# Fitting a nanobody to a helix-and-loop site on an HPt domain

How does a binder grip a surface where oily side chains sit beside charges and exposed backbone? It has to cover the nonpolar parts without leaving polar groups buried and unpaired. That is the problem posed by this site on an HPt domain-containing protein from Planctomycetota. No binding measurements enter this account: every structure and every effect is a prediction.

Target sequence: MGESANQPPYDSADMVLSSLLTQDAELWTTSEAFVRTLPARAEALLDALRSGSFERIRSVAHHLKAAGAHCGQRDLCEMAALVEQAAHDHAIDGLALCVHDLTALINRIYGDLRHGEA

Starting nanobody (VHH) sequence: EVQLVESGGGLVQAGGSLRLSCAASGFTVANRLVTWYRQAPGKEREWVAAIEGDGKTNYADSVKGRFTISRDNSKNTVYLQMNSLKPEDTAVYYCNVLLVGLSGYISDYWGQGTQVTVSS

Predicted starting complex, target first:
Amino acid sequence: MGESANQPPYDSADMVLSSLLTQDAELWTTSEAFVRTLPARAEALLDALRSGSFERIRSVAHHLKAAGAHCGQRDLCEMAALVEQAAHDHAIDGLALCVHDLTALINRIYGDLRHGEA
Amino acid sequence: EVQLVESGGGLVQAGGSLRLSCAASGFTVANRLVTWYRQAPGKEREWVAAIEGDGKTNYADSVKGRFTISRDNSKNTVYLQMNSLKPEDTAVYYCNVLLVGLSGYISDYWGQGTQVTVSS
């Protein structure tokens, strides 16, 4: 059911040093670590769609919504909630649109993280 | 071009059976999510049944035990066998396919629908 998708990313030397020196700053590190998982979560969502399992789609969206809320990613949380609801309701036309919007948002958030760090 | 054509609808007495067909062209139904929906006059479209890419099936509670979705890859067609029909099953039935492209782009396609009328 619920799974951890947190992969510790390795990035720039400044990122690594900041994490080592600021172990008590878990909120920002957790949020950044969460954002680095987003490409994998988007692929899991697409795999769930390919499988055609509404429960798998709902579950992936649910966990993304919860993690987004926990990590302060409000727009992501709201969009994931729409996907979760569409899957729950078996509203396939709404689902396709919501997933497109969610994947676009994921790409923007992930792109902003990578750009802002460079 | 991608098309879905539903057929097999008609007028049937309560307790009767019908088999709907969803014939696909422009793509193969193998390993795809294909879903049946229905819409009664003045009501929202509602989900009925789905066949998953691996062949697993799911049903709305209102049709479990009465309806069976299946796929025949050799005919590129998905079927909905409807048994023990009730007047509440009266609706236009639509099939839908969700296609996920190599780039991750998602498209859904709908057929024109086929009318099912169940008389009491």

Numbering runs sequentially along each chain, without an antibody numbering scheme. The target's helices present nonpolar L46, L49, F54, I92, A96 and V99 alongside charged R50 and D93, while S51, G52, S53 and H90 lie in loops. The nanobody's CDR3 covers the helices, CDR1 and CDR2 meet the S51–S53 loop, and framework residues reach H90, I92 and D93.

Each variant is made from the running best, initially the starting nanobody, and compared with it.

## The S51–S53 loop and its surroundings

For E52R+G101F, the predicted effect is negative. Binder E52 originally rests against target G52 and S53, and binder G101 grazes target R50. The variant cannot be placed reliably on the target, so its contacts are unknown. Charge reversal beside the loop or a bulky ring in place of flexible glycine could be responsible.

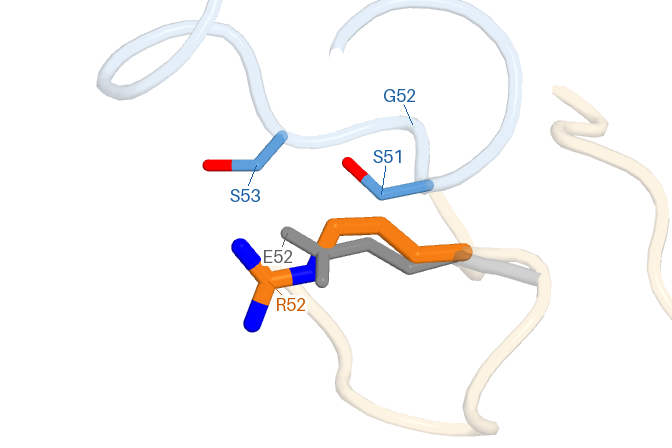
E52R laid onto the earlier pose near target S51, G52 and S53, with the old side chain gray, the new one orange and target residues blue. Here and below, any dashes link polar atoms that lie close in one sampled model; only those that persist from model to model count as bonds in the text.

L33W+A50I is expected to be a weaker binder, though with some doubt. In the running best, binder L33 lies against target G52 and binder A50 just reaches target F54. Both substitutions add bulk, which might crowd this region, but no dependable pose emerges to show it.

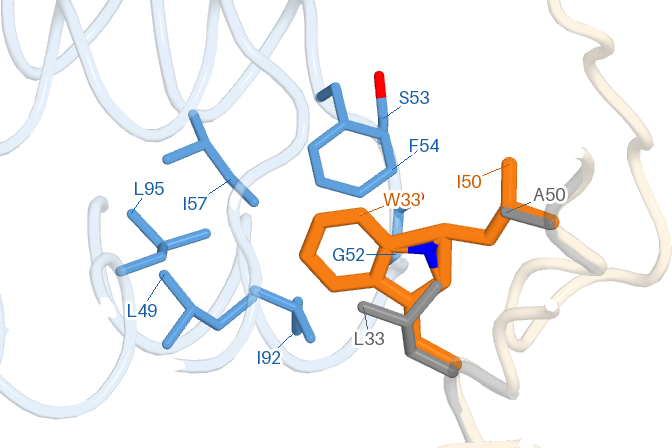
L33W+A50I laid onto the earlier pose, with target residues including G52, F54 and I92.

The predicted effect of G53K+D108E is negative. Binder G53 forms a backbone-to-backbone hydrogen bond with target S51, and binder D108 touches target A96. The variant's placement is uncertain. Glycine permits backbone shapes that other residues resist, so lysine may disturb that bond, although the longer acid at 108 could also contribute.

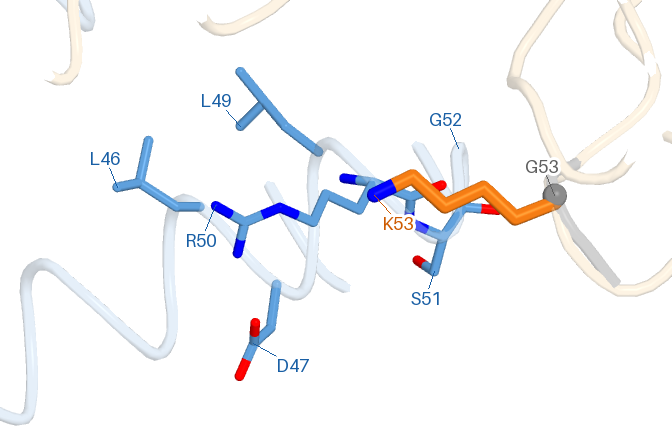
G53K laid onto the earlier pose, with target residues including R50, S51 and G52.

A50D+S107K is also expected to bind more weakly and has no well-defined pose. Binder A50 sits at the edge of target F54, while binder S107 has no lasting target contact. An aspartate beside an aromatic ring may give up water without gaining a partner, one possible reason for the loss.

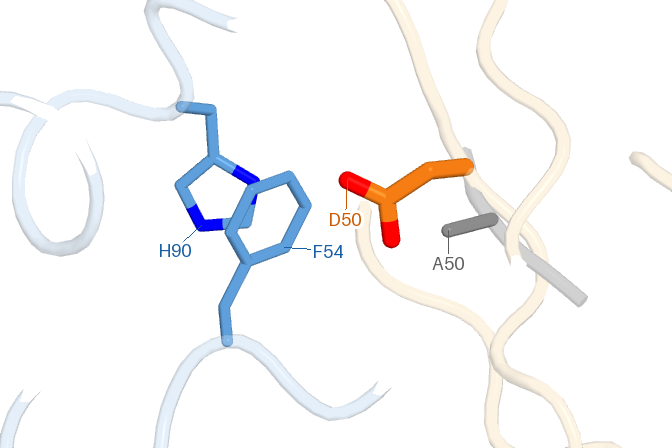
A50D near target F54 and H90.

## CDR3 on the helices, with the neighbouring loops

With G53D+I106V, the predicted effect is negative. The starting residues both have clear roles: binder G53 bonds to the backbone of target S51, and binder I106 nestles against target L46, A96 and V99. No trustworthy pose results. Aspartate may constrain the loop as lysine might, and valine offers one carbon less to cover the nonpolar patch.

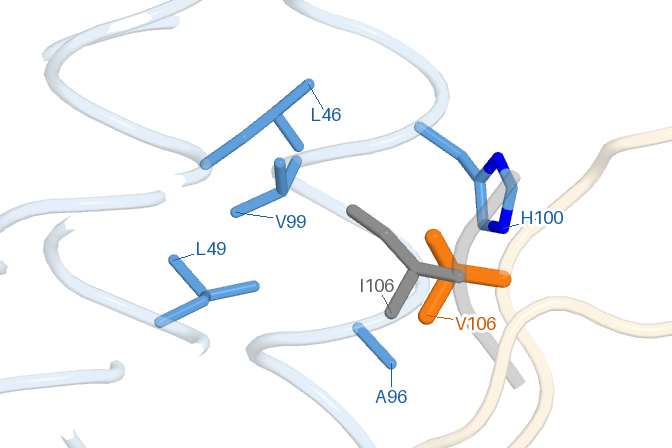
I106V laid onto the earlier pose, with target residues including L46, A96 and V99.

N31W+I106H is expected to be a weaker binder, and its position on the target is unresolved. Binder N31 only brushes target R50, so tryptophan brings a large ring to the rim. Histidine puts a polar ring where binder I106 meets target L46, A96 and V99, plausibly a poor match for those hydrocarbon side chains.

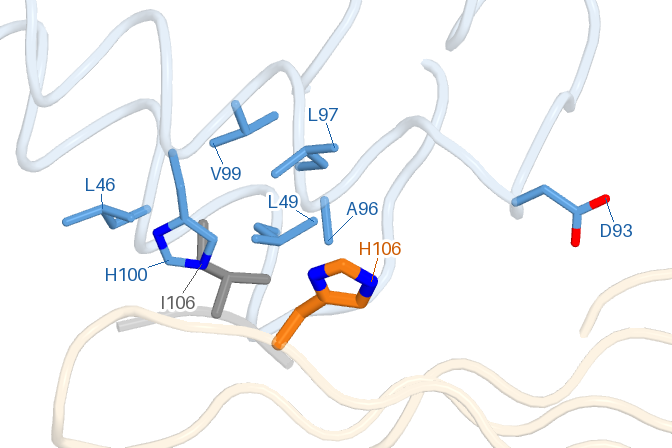
I106H with surrounding target residues, including L46, A96 and V99.

For L33F+E52I, the predicted effect is neutral. The nanobody adopts a different pose. Binder position 33 leaves target G52 for L49, A96 and V99, while position 52 keeps target G52 and trades S53 for F54 and I92. The new nonpolar side chains find nonpolar partners, but the arrangement brings no advantage, and the starting design remains the running best.

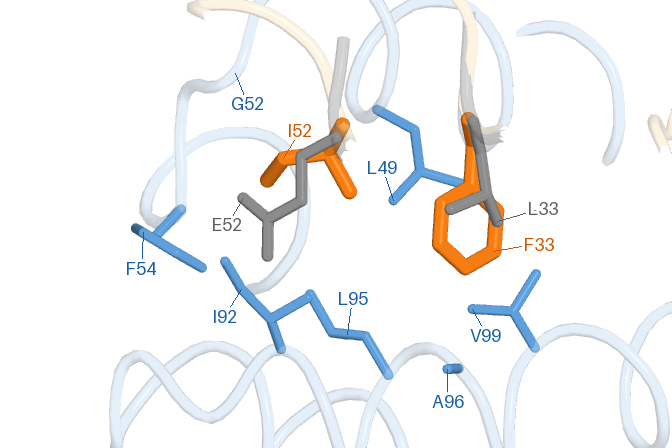
L33F+E52I with the old binder laid onto the new pose, near target residues including L49, F54, I92 and V99.

V100Q+S107D has a negative predicted effect and yields no reliable complex. Binder V100 fits against target L49 and R50, whereas binder S107 holds no steady contact. Glutamine may be too long or too polar for the space valine fills, though the added charge at 107 cannot be excluded.

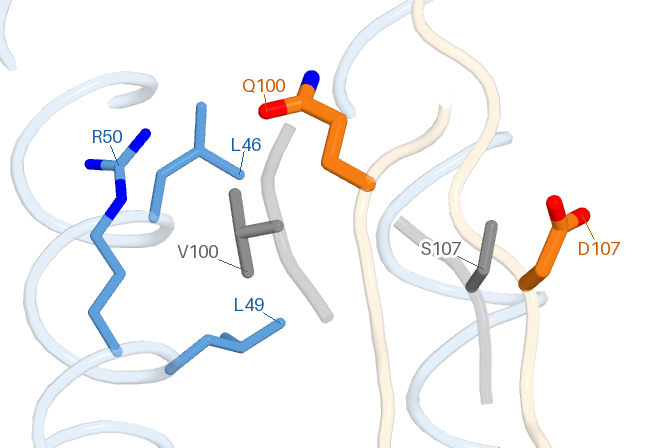
V100Q+S107D laid onto the earlier pose, near target L46, L49 and R50.

Weaker binding is expected for N96Q+S107R, again without a settled pose. Binder N96 lies against target I92, and glutamine's extra carbon may push the amide out of a snug fit. Binder S107 has now been replaced in several losing variants, always with another substitution, so its own role is unknown.

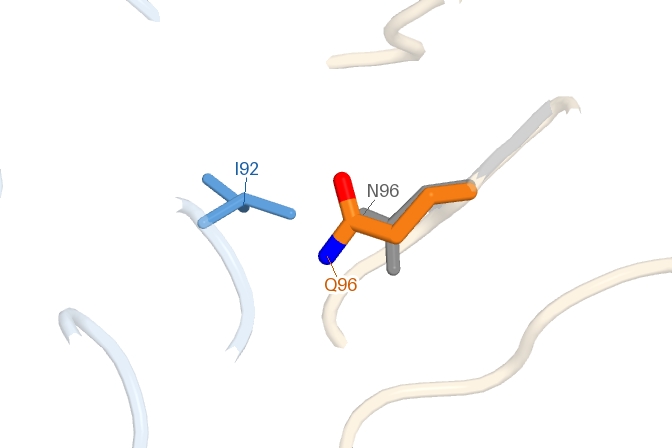
N96Q laid onto the earlier pose beside target I92.

## Around R50, D93 and the adjoining surface

For R32Q+G101S, the predicted effect is positive. Binder position 32 has no steady target contact before or after. Position 101 goes from grazing target R50 to hydrogen bonding with it through the binder's backbone. Serine may steady CDR3 in a suitable shape, while losing arginine may reduce repulsion from target R50. The contributions cannot be separated, and both substitutions carry forward in the new running best.

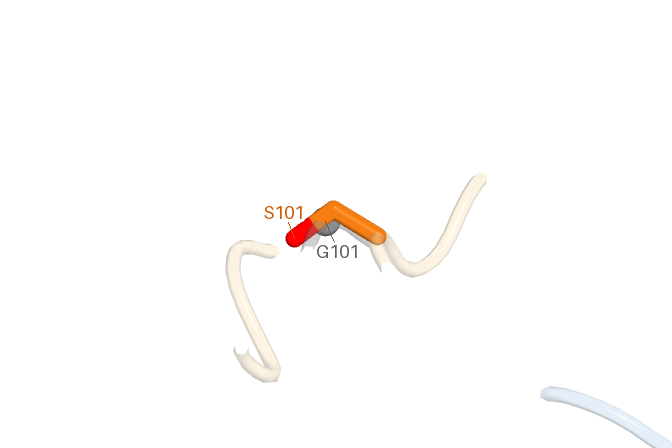
G101S, with no target residue close enough to be drawn.

L33I+E52D is expected to be a much weaker binder. In the running best, binder L33 contacts target G52 and F54, and binder E52 contacts target G52 and S53. The variant has no credible placement. Both substitutions look conservative, yet isoleucine branches closer to the backbone and aspartate has less reach, suggesting that shape matters as well as chemical class.

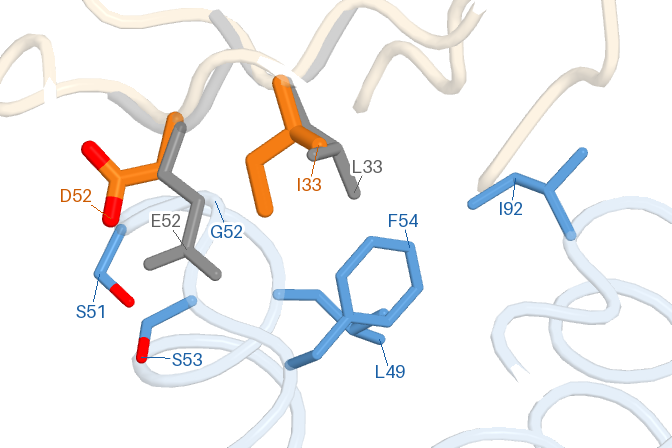
L33I+E52D laid onto the earlier pose, with target residues including G52, S53 and F54.

The predicted effect of A30S+D108V is strongly positive. Binder position 30 makes no lasting target contact as either residue. Binder D108 lightly touches target D93 and A96, and valine keeps those light contacts while also reaching I92. The pose shifts, and binder W110 gains a hydrogen bond to target D93.

Removing an acid beside target D93 plausibly relieves repulsion, which would also fit the earlier loss in the variant containing D108E. A30S may contribute too, since neither substitution is tested alone. Both join the running best.

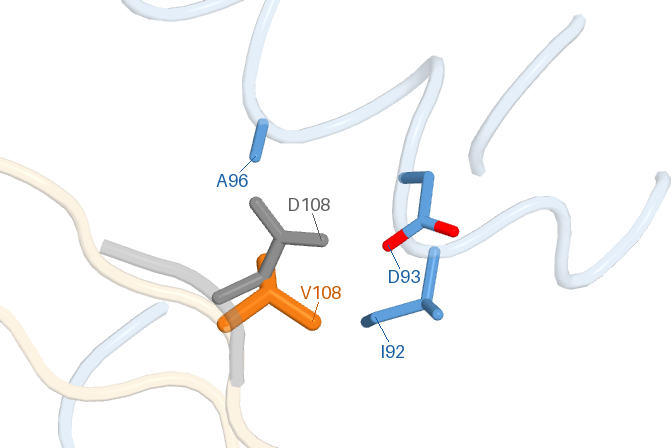
D108V near target I92, D93 and A96.

N31G+G55D is expected to bind about as well as the running best and is not kept. Binder N31 skims target R50 and S51, while glycine retains only the slight R50 contact. Binder position 55 has no steady partner either way, so its new charge probably stays in water.

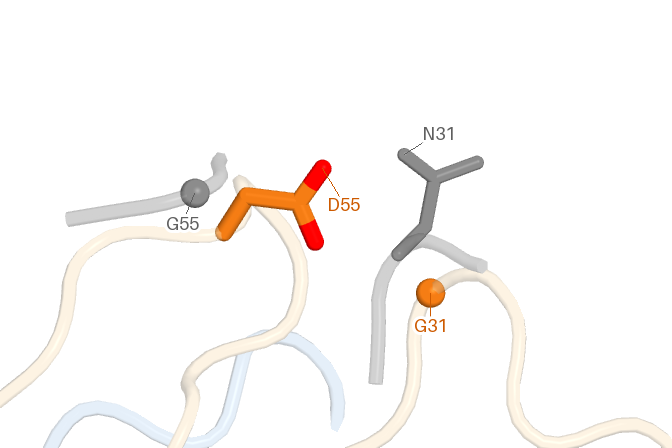
N31G+G55D, with no target residue close enough to be drawn.

The predicted effect of N31G+L102S is likewise neutral, and the running best stays. Binder position 31 again loses its faint contact with target S51, and position 102 grazes target R50 as either leucine or serine. These rim side chains appear to contribute little.

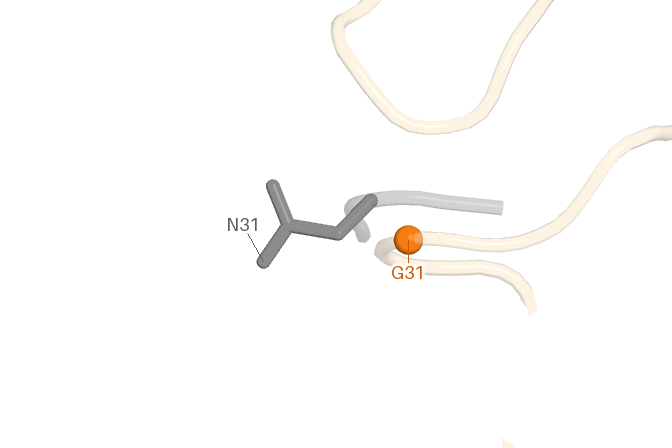
N31G, with no target residue near enough to appear.

## The L46–V99 patch and the CDR3 flanks

V100I+V108I is expected to be a weaker binder. Binder V100 contacts target L46, L49 and R50, but isoleucine loses L46. Binder I108 sits more firmly against target I92 and A96 and no longer touches D93. Elsewhere, binder S101 loses its backbone bond to target R50, and binder I106 loses target L46. The added bulk seems to displace CDR3, so closer packing in one spot costs contacts in others.

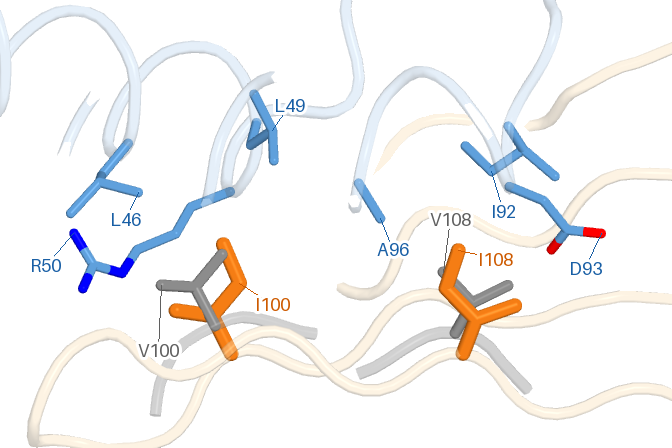
V100I+V108I near target L46, L49, R50, I92, D93 and A96.

For E52L+I106F, the predicted effect is strongly negative, with no convincing pose. In the running best, binder E52 contacts target G52 and hydrogen bonds to S53, while binder I106 fits among target L46, L49, A96 and V99. Leucine's side chain cannot make that bond, and phenylalanine may be too large. Together with the valine and histidine variants, this suggests a close fit for isoleucine at 106, although none isolates that position.

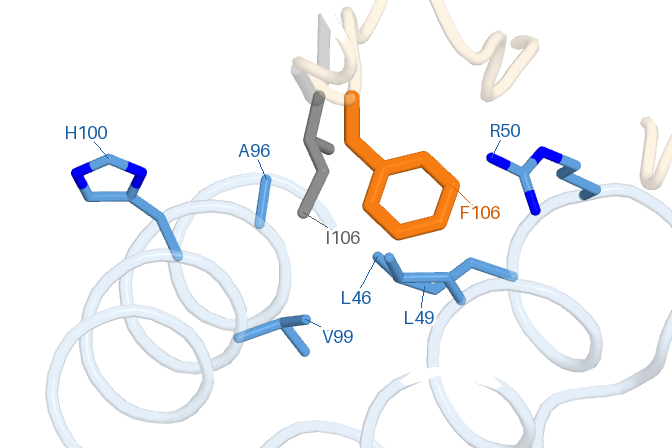
I106F laid onto the earlier pose, with target residues including L46, L49, A96 and V99.

L99I+Y105R leaves expected binding essentially unchanged and is not carried forward. Neither binder position has a steady target contact before or after, which probably explains why even a new charge is tolerated.

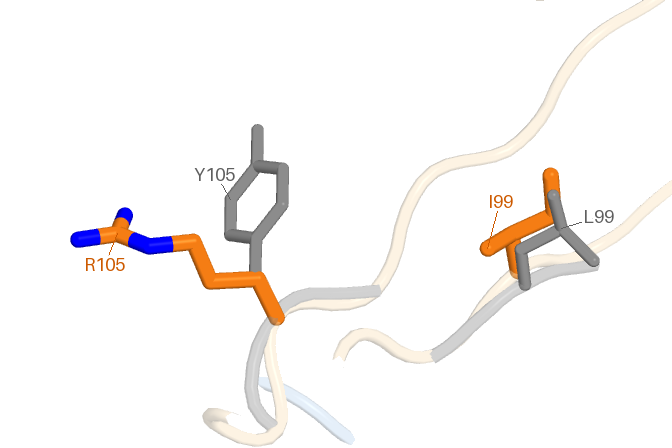
L99I+Y105R, with no target residue close enough to be drawn.

## What the site asks of a binder

The best design overall carries A30S+R32Q+G101S+D108V. It is expected to be a much stronger binder than the start, with moderate confidence in the modelled interface.

Final nanobody sequence: EVQLVESGGGLVQAGGSLRLSCAASGFTVSNQLVTWYRQAPGKEREWVAAIEGDGKTNYADSVKGRFTISRDNSKNTVYLQMNSLKPEDTAVYYCNVLLVSLSGYISVYWGQGTQVTVSS

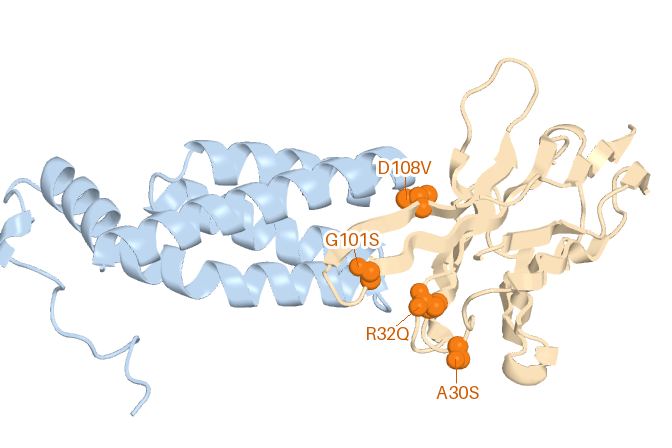
The final complex, with the target pale blue, the binder pale orange and side chains that differ from the start as orange spheres.

The predictions favor aliphatic side chains of the right size over the target's helices. Binder L98, V100 and I106 together cover target L46, L49, A96 and V99, and binder L33 meets target F54. Binder Y37, N96, L98 and W110 surround target I92, with binder W47 against target H90.

Around that core, they favor well-placed hydrogen bonds: binder E52 to target S53, the binder's G53 and S101 backbones to target S51 and R50, binder Y37 to the target's H90 backbone, and binder W110 to target D93. A small, uncharged side chain appears to suit binder position 108.

Because substitutions come in pairs, the cautions are inferences. The predictions argue against an acid near target D93, a charged replacement for binder G53, extra bulk or charge at binder position 50, and larger or polar side chains at binder positions 100 and 106. Binder positions 55, 99, 102 and 105 appear more forgiving, though changing them brings no predicted gain.